# A nanobody against an N-acetyltransferase domain, swap by swap

The starting design is a 112-residue nanobody that sits against an N-acetyltransferase domain-containing protein, using both its CDR loops and part of its framework. All structures here are computed, and every verdict on binding comes from a prediction of the interface, not from a measurement.

Target sequence: MIKFISADDVLPLRNTILREGRLTLDECRFKGDDGESAFHLGYYAGDELVCVASFHLQQHPEFEGAGYQLRGMATAATYQGKGIGNQLVNFAIVYMRGQKVNYVWCNARKVAAKFYASLGFEIISEEFDIPGIGPHYVMYLKIQ

Starting nanobody: EVQLVESGGGLVQAGGSLRLSCVASGINISGHFLAWYRQPPGNERDWVATIKGRSTKYADSVKGRFTVSRDNAKNTLYLQMNSLEPEDTATYYCWDVYIDIWGQGTLVTVSS

Backbone model:
Amino acid sequence: MIKFISADDVLPLRNTILREGRLTLDECRFKGDDGESAFHLGYYAGDELVCVASFHLQQHPEFEGAGYQLRGMATAATYQGKGIGNQLVNFAIVYMRGQKVNYVWCNARKVAAKFYASLGFEIISEEFDIPGIGPHYVMYLKIQ
Amino acid sequence: EVQLVESGGGLVQAGGSLRLSCVASGINISGHFLAWYRQPPGNERDWVATIKGRSTKYADSVKGRFTVSRDNAKNTLYLQMNSLEPEDTATYYCWDVYIDIWGQGTLVTVSS
């Protein structure tokens, strides 16, 4: 079951999945999580929150119109590879289309590029490295 | 620890000039996709300028008045702002688009 959740609710999975559990919850916050137009989604398996993603209203410098940046995509280890992330992002795409958003983009890890490509995202940058995390692409999806 | 720190903001009269600096630490910004944004009081952040490699781009509202540049030896991004107008009043932020890190901002106030 997919729900809109709070900025606080995403922090445990961000820490566990994206930071190997090494941070405090406050250290897992992104600048803009509390932004007026920001939203956060969670996928619940029963009462357990097993997937999260955050969306910040943030124009990419190369594109016009209203754009959201997808950040902090994290799926609990025992629930990975089951299509849950695809369902959550598809829900977000439908929601943003209803809000007349023009596109969504992310700085995708190279190892996740196939996941985003399966959702219709396109690579729009050369590969770049983020120190300590690895190679990335900017990936973009026009919302029609 | 990766940080971007803006400085050089302040109070200036219309027609004046300021140079903003964004000093990076913990990363080398050479070749990075860097941007300046500004947030006027009570408004959302607006794009100002980008630099990617040797390519620069500017918002129409600042073309001819603002210049973005990068000094790789000092690991610093600059914004030269000339012919300032009261509508340029905002908190200015630097952003490394590739690594998704923002500075804390520096306030520019342009008085008439």

Residues are numbered sequentially along each chain, not by an antibody scheme. The nanobody's F33, Y37, W47, T50 and W95 gather around P61 in a target loop, and its K52 forms a salt bridge with the neighbouring target E62. CDR3 lies along the target's strands, where the backbone of nanobody V97 and Y98 hydrogen-bonds to target N107 and nanobody D100 pairs with target R71.

Each candidate carries swaps in the nanobody and is compared with the parent, the best design up to that point.

## Y98→H/D100→N

These two CDR3 swaps bring a large predicted loss, and the starting design stays the parent. Originally, Y98 rests its ring against target F128, while D100 hydrogen-bonds to target Q69 and forms its salt bridge with R71. Histidine offers a smaller, more polar ring, and asparagine keeps the shape of aspartate without the charge. Either could weaken the interface, but the candidate cannot be placed reliably on the target, so its new contacts are unknown.

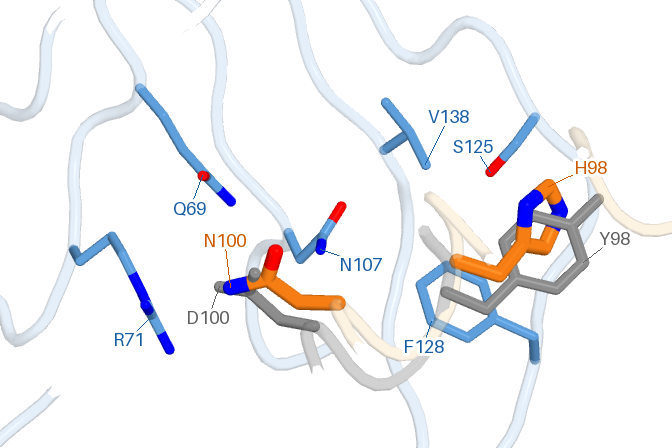
Y98→H/D100→N near target Q69, R71, N107 and F128, with old side chains in gray, new ones in orange and target residues in blue. Dashes in these pictures mark polar contacts in a single prediction; the description keeps to bonds found in a majority of the models.

## F33→A/D100→N

This candidate is predicted to bind far worse and is set aside. In the parent, F33 of CDR1 covers target H60, P61 and E62, a span that alanine's methyl group could not match. No dependable model of the complex emerges. The recurrence of D100→N suggests that the charge facing target R71 matters, although the swap is not tested alone.

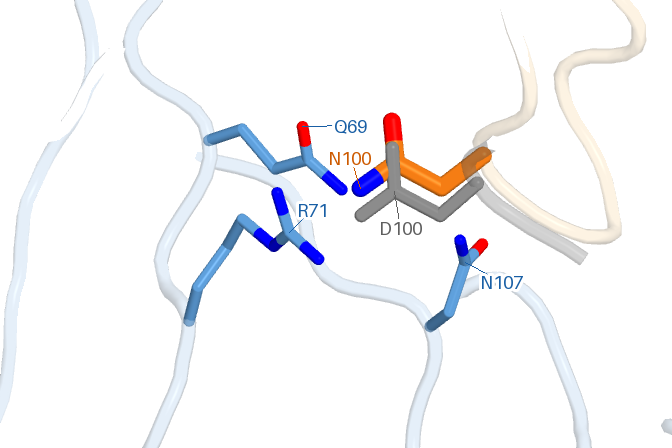
D100→N beside target Q69, R71 and N107.

## Y98→F/D100→E

A predicted loss follows these conservative CDR3 swaps, so neither is kept. Phenylalanine retains the ring that meets target F128 but lacks the hydroxyl. Glutamate retains the charge but carries it one methylene farther out, which may fit target Q69 and R71 less well. The binding geometry is too uncertain to tell which difference counts.

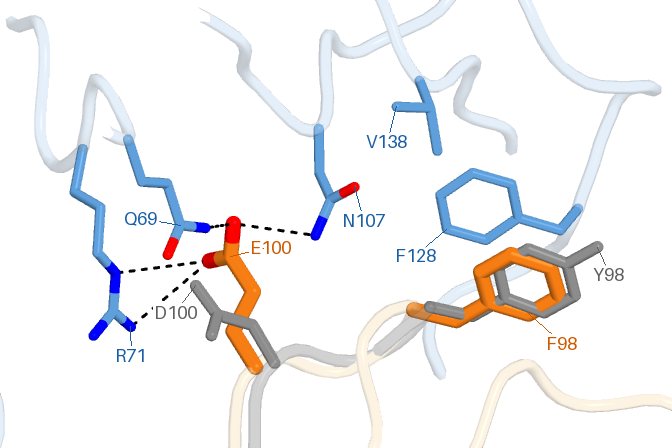
D100→E and Y98→F with target Q69, R71, N107 and F128.

## I27→V/Y98→F

The predicted loss here is large, and the parent is unchanged. I27 in CDR1 leans against target P131, and valine shortens it by one carbon. With D100 intact and still no convincing placement, some suspicion falls on Y98→F. The parent's contacts, however, reveal no partner for the tyrosine hydroxyl and do not explain so large an effect.

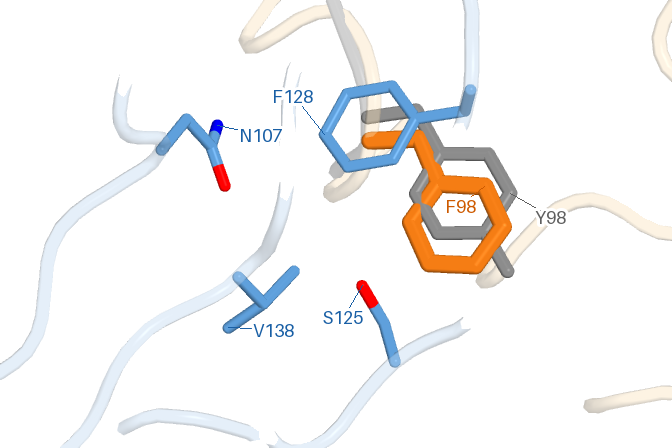
Y98→F among target N107, S125, F128 and V138.

## Y98→W/I99→F

Enlarging these two CDR3 residues leaves predicted binding about the same, and the swaps are not adopted. W98 preserves both the backbone hydrogen bond to target N107 and the contact with F128. F99 meets target I130, as isoleucine does, and extends to P131. This nonpolar patch appears to have room for bigger rings, without rewarding this pair of them.

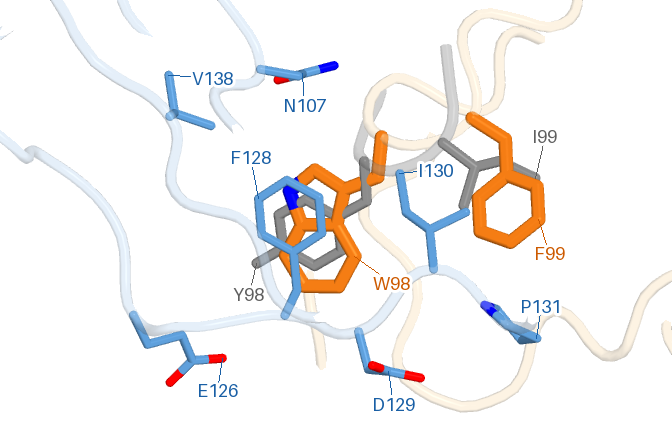
Y98→W/I99→F alongside target N107, F128, I130 and P131.

## I27→V/F33→I/V97→I/Y98→F

With these four swaps across CDR1 and CDR3, the nanobody is predicted to bind far worse, and all four are dropped. Each residue stays nonpolar or becomes more so, but shapes change against target P131, the H60–E62 loop, N107 and F128. The complex is not modelled with any certainty, so the loss cannot be apportioned. Y98→F again appears in a losing combination.

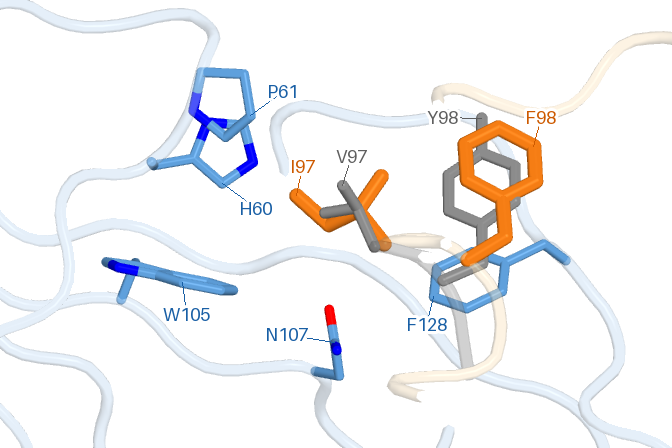
V97→I and Y98→F near target P61, W105, N107 and F128.

## F33→L/T50→N

This pairing of CDR1 and CDR2 swaps yields a predicted gain and becomes the parent. Where phenylalanine spans target H60 to E62, the smaller L33 lies mainly against E62. N50 keeps threonine's contact with target P61, and the nanobody's unchanged A35 now reaches that proline too. The salt bridge between nanobody K52 and target E62 disappears. A better fit around the proline may outweigh that cost, though neither swap can be credited alone.

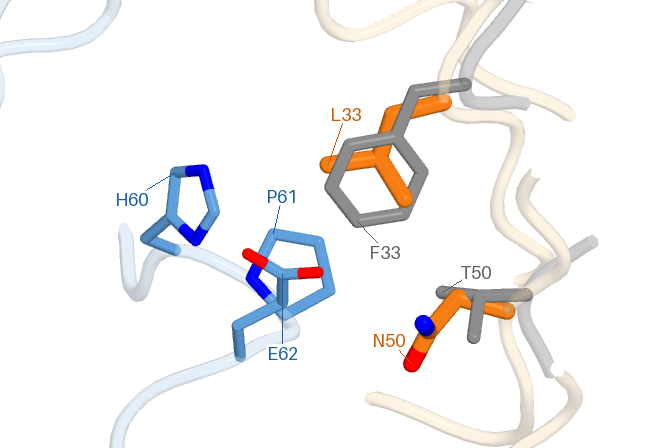
F33→L/T50→N at target H60, P61 and E62.

## I27→W/L33→D

Predicted binding holds roughly level after these CDR1 swaps, and the parent stands. Despite its size, W27 only grazes target P131. D33 puts a negative charge close to target E62, and the nanobody's framework E44 comes near target E36, another like-charged pair. Nanobody N50 meanwhile gains a hydrogen bond to target E62, which may offset some of the repulsion.

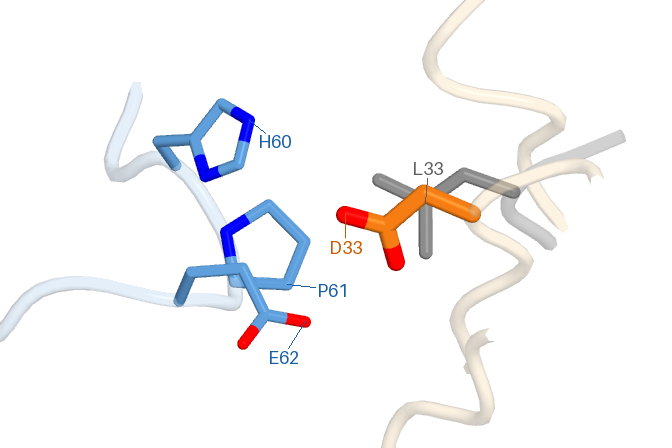
L33→D next to target H60, P61 and E62.

## V97→W/Y98→L

Changing these CDR3 neighbours causes a large predicted loss, and the candidate is discarded. In the current parent, V97 fits against target P61 and W105, Y98 lies against F128 and V138, and the backbone of both bonds to N107. Tryptophan may crowd the space that valine fills, while leucine gives up the aromatic face. Both ideas are inferences, since the candidate has no trustworthy binding geometry.

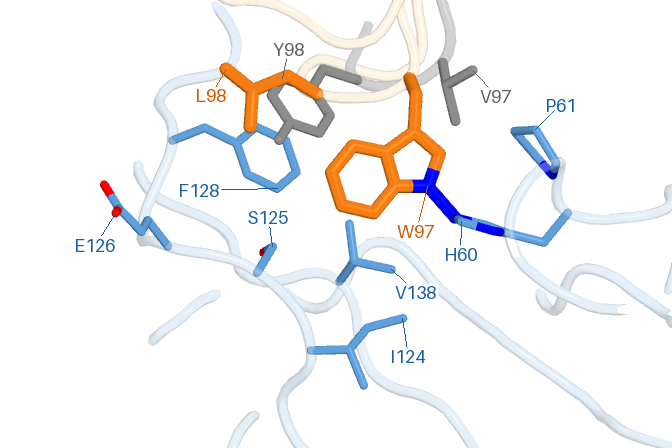
V97→W/Y98→L with target H60, P61, F128 and V138.

## I27→W/T56→I

This candidate is predicted to bind better and takes over as parent. W27 in CDR1 again makes only glancing contact with target P131, and position 56 in CDR2 has no consistent target partner as either threonine or isoleucine. Elsewhere, the nanobody's framework Y37 recovers a hydrogen bond to target Q59 seen in the starting design. Any benefit may be indirect, as the swapped residues' own contacts do not account for it.

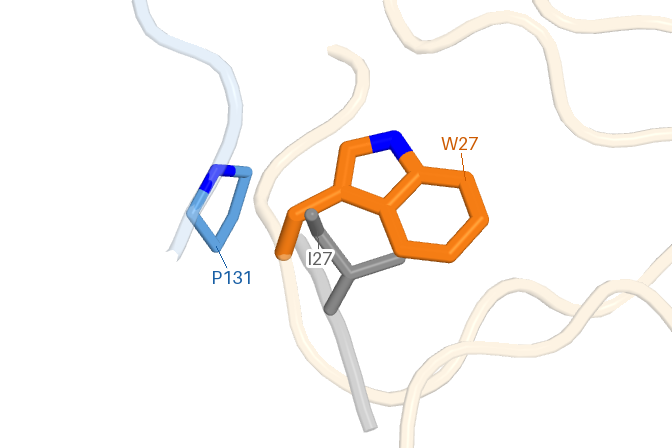
I27→W beside target P131.

## N50→L/W95→S

The outcome is a large predicted loss, so the parent is retained. N50 in CDR2 touches target P61, while W95 at the base of CDR3 lies against target Q58, P61 and W105 together. Serine cannot replace that broad indole surface, making it the likelier cause. Leucine at 50 may also contribute, and no reliable complex is available to separate the two.

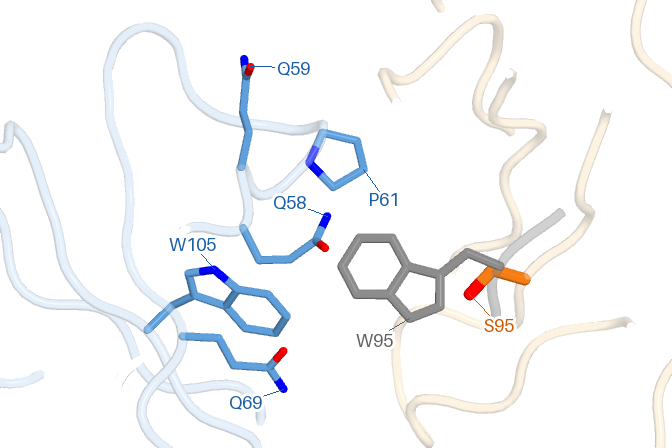
W95→S near target Q58, P61 and W105.

## Y98→T/D100→I

Predicted binding is far worse with these CDR3 swaps, and neither goes forward. The parent's Y98 covers target S125, F128 and V138, more than a short threonine is likely to reach. Isoleucine at 100 can neither hydrogen-bond to target Q69 nor balance the charge of R71. The candidate's position on the target is unresolved, consistent with the removal of important anchors.

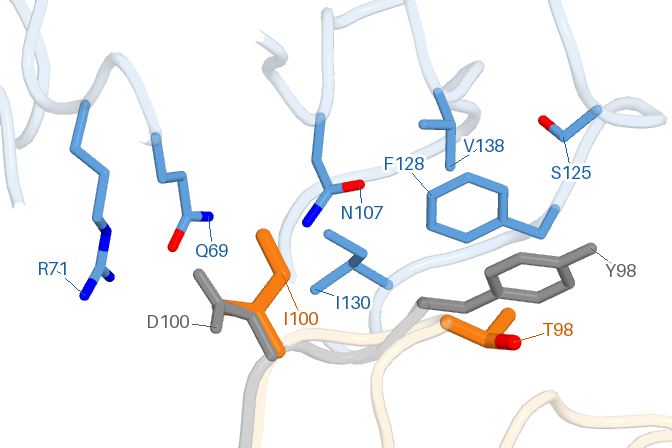
Y98→T/D100→I facing target Q69, R71, F128 and V138.

## W27→S/K52→N

These swaps make no appreciable difference to predicted binding and are left behind. S27 in CDR1 skims target P131 much as tryptophan does, suggesting that bulk matters little there. In CDR2, the parent's K52 has only marginal contact with target E62, whereas N52 hydrogen-bonds to it. A neutral donor suits a carboxylate, but the combination offers no net advantage.

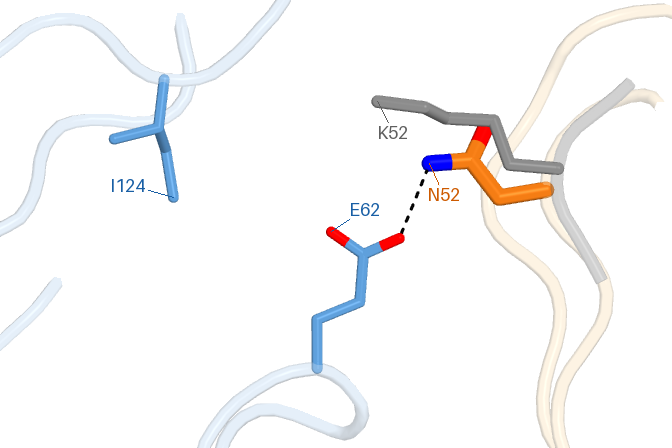
K52→N with target E62 and I124.

## K57→R/I99→Q

A predicted gain makes this candidate the new parent. In CDR2, K57 has no lasting target contact, but R57 hydrogen-bonds to the backbone of target P61 and lies against E62, a natural role for its long guanidinium-tipped side chain. In CDR3, the polar Q99 loosens the contact with target I130. The backbone of nanobody G103 also regains a starting hydrogen bond to target K31. The new bonds plausibly outweigh the reduced packing, although the swaps are not separated.

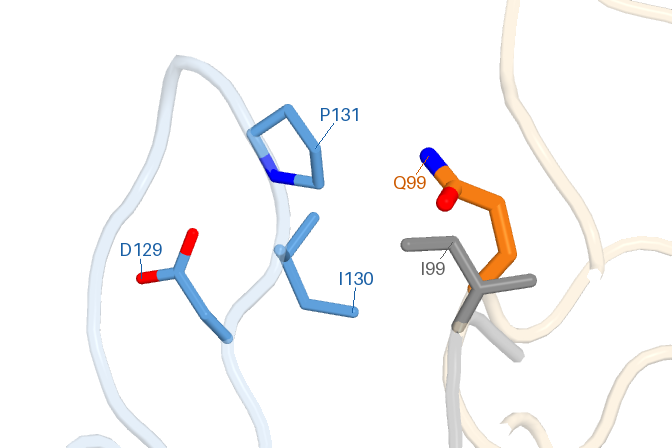
I99→Q beside target D129, I130 and P131.

## A35→V/W95→G

The nanobody is predicted to bind far worse with this pair, which is not carried forward. A35 of CDR1 and W95 of CDR3 both meet target P61 in the parent. Valine adds bulk there, while glycine removes the whole side chain that also reaches target Q58 and W105. No credible placement results. A second large loss with a small residue at 95 points to the tryptophan, though each involves another swap.

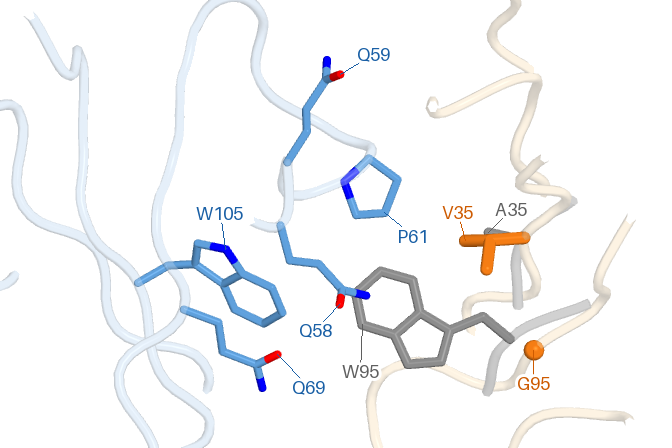
A35→V/W95→G around target Q58, P61 and W105.

## H32→M/N50→M/R57→K/Q99→M

Together these swaps give a predicted gain, and the candidate replaces the parent. In CDR3, M99 restores close contact with target I130 and extends to P131, both suitable partners for a flexible, nonpolar chain. In CDR2, M50 keeps the contact with target P61, while the return to K57 gives up arginine's backbone hydrogen bond. M32 in CDR1 only brushes target D129, as histidine does. Nanobody L33 and A35 lose their contacts with the target's P61–E62 loop. Better nonpolar packing at 99, and perhaps at 50, is a reasonable explanation, but no swap is isolated.

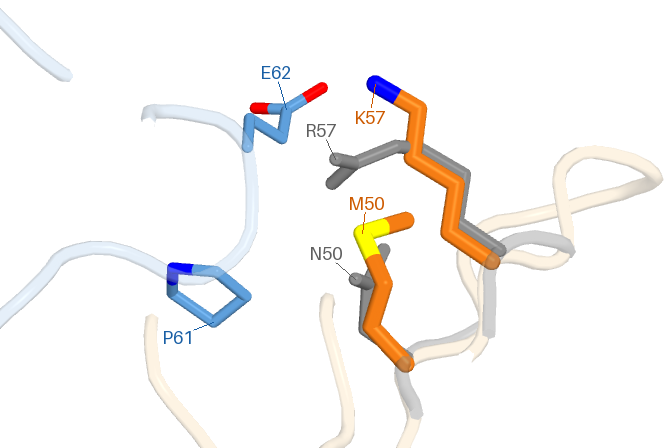
N50→M and R57→K at target P61 and E62.

## The resulting design

That candidate is the best overall. Relative to the start it carries I27→W/H32→M/F33→L/T50→M/T56→I/I99→M, and it is predicted to bind far better, with a confidently modelled interface.

Final nanobody: EVQLVESGGGLVQAGGSLRLSCVASGWNISGMLLAWYRQPPGNERDWVAMIKGRSIKYADSVKGRFTVSRDNAKNTLYLQMNSLEPEDTATYYCWDVYMDIWGQGTLVTVSS

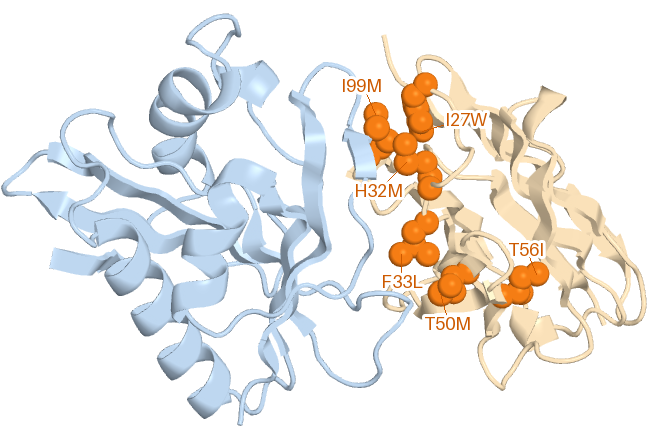
The whole final complex, with the target in pale blue, the nanobody in pale orange and side chains that differ from the start as orange spheres.

## What this target wants from a binder

The predictions favor a largely nonpolar cradle for target P61, built from nanobody W47, M50, W95 and V97. Position 95 appears to need a broad aromatic side chain and 97 a compact one, while 50 accepts threonine, asparagine or methionine. Around this cradle, nanobody Y37 hydrogen-bonds to target Q59, K52 forms a salt bridge with target E62, and W102 rests against target K31 and Q58.

Along the target's strands, the predictions favor keeping the backbone bonds from nanobody 97 and 98 to target N107. Tyrosine at 98 covers target F128 and V138, and tryptophan is the only replacement seen without a predicted loss. Aspartate at 100 suits target Q69 and R71. Position 99 is more permissive, with methionine reaching target I130 and P131 in the best design, and positions 27, 32 and 56 end up with little direct contact.

The changes to avoid are shrinking W95, enlarging V97, replacing D100, and putting a smaller residue, even phenylalanine, at 98. Every candidate containing one of these is predicted to bind worse, though always alongside other swaps, so the role of each position remains an inference.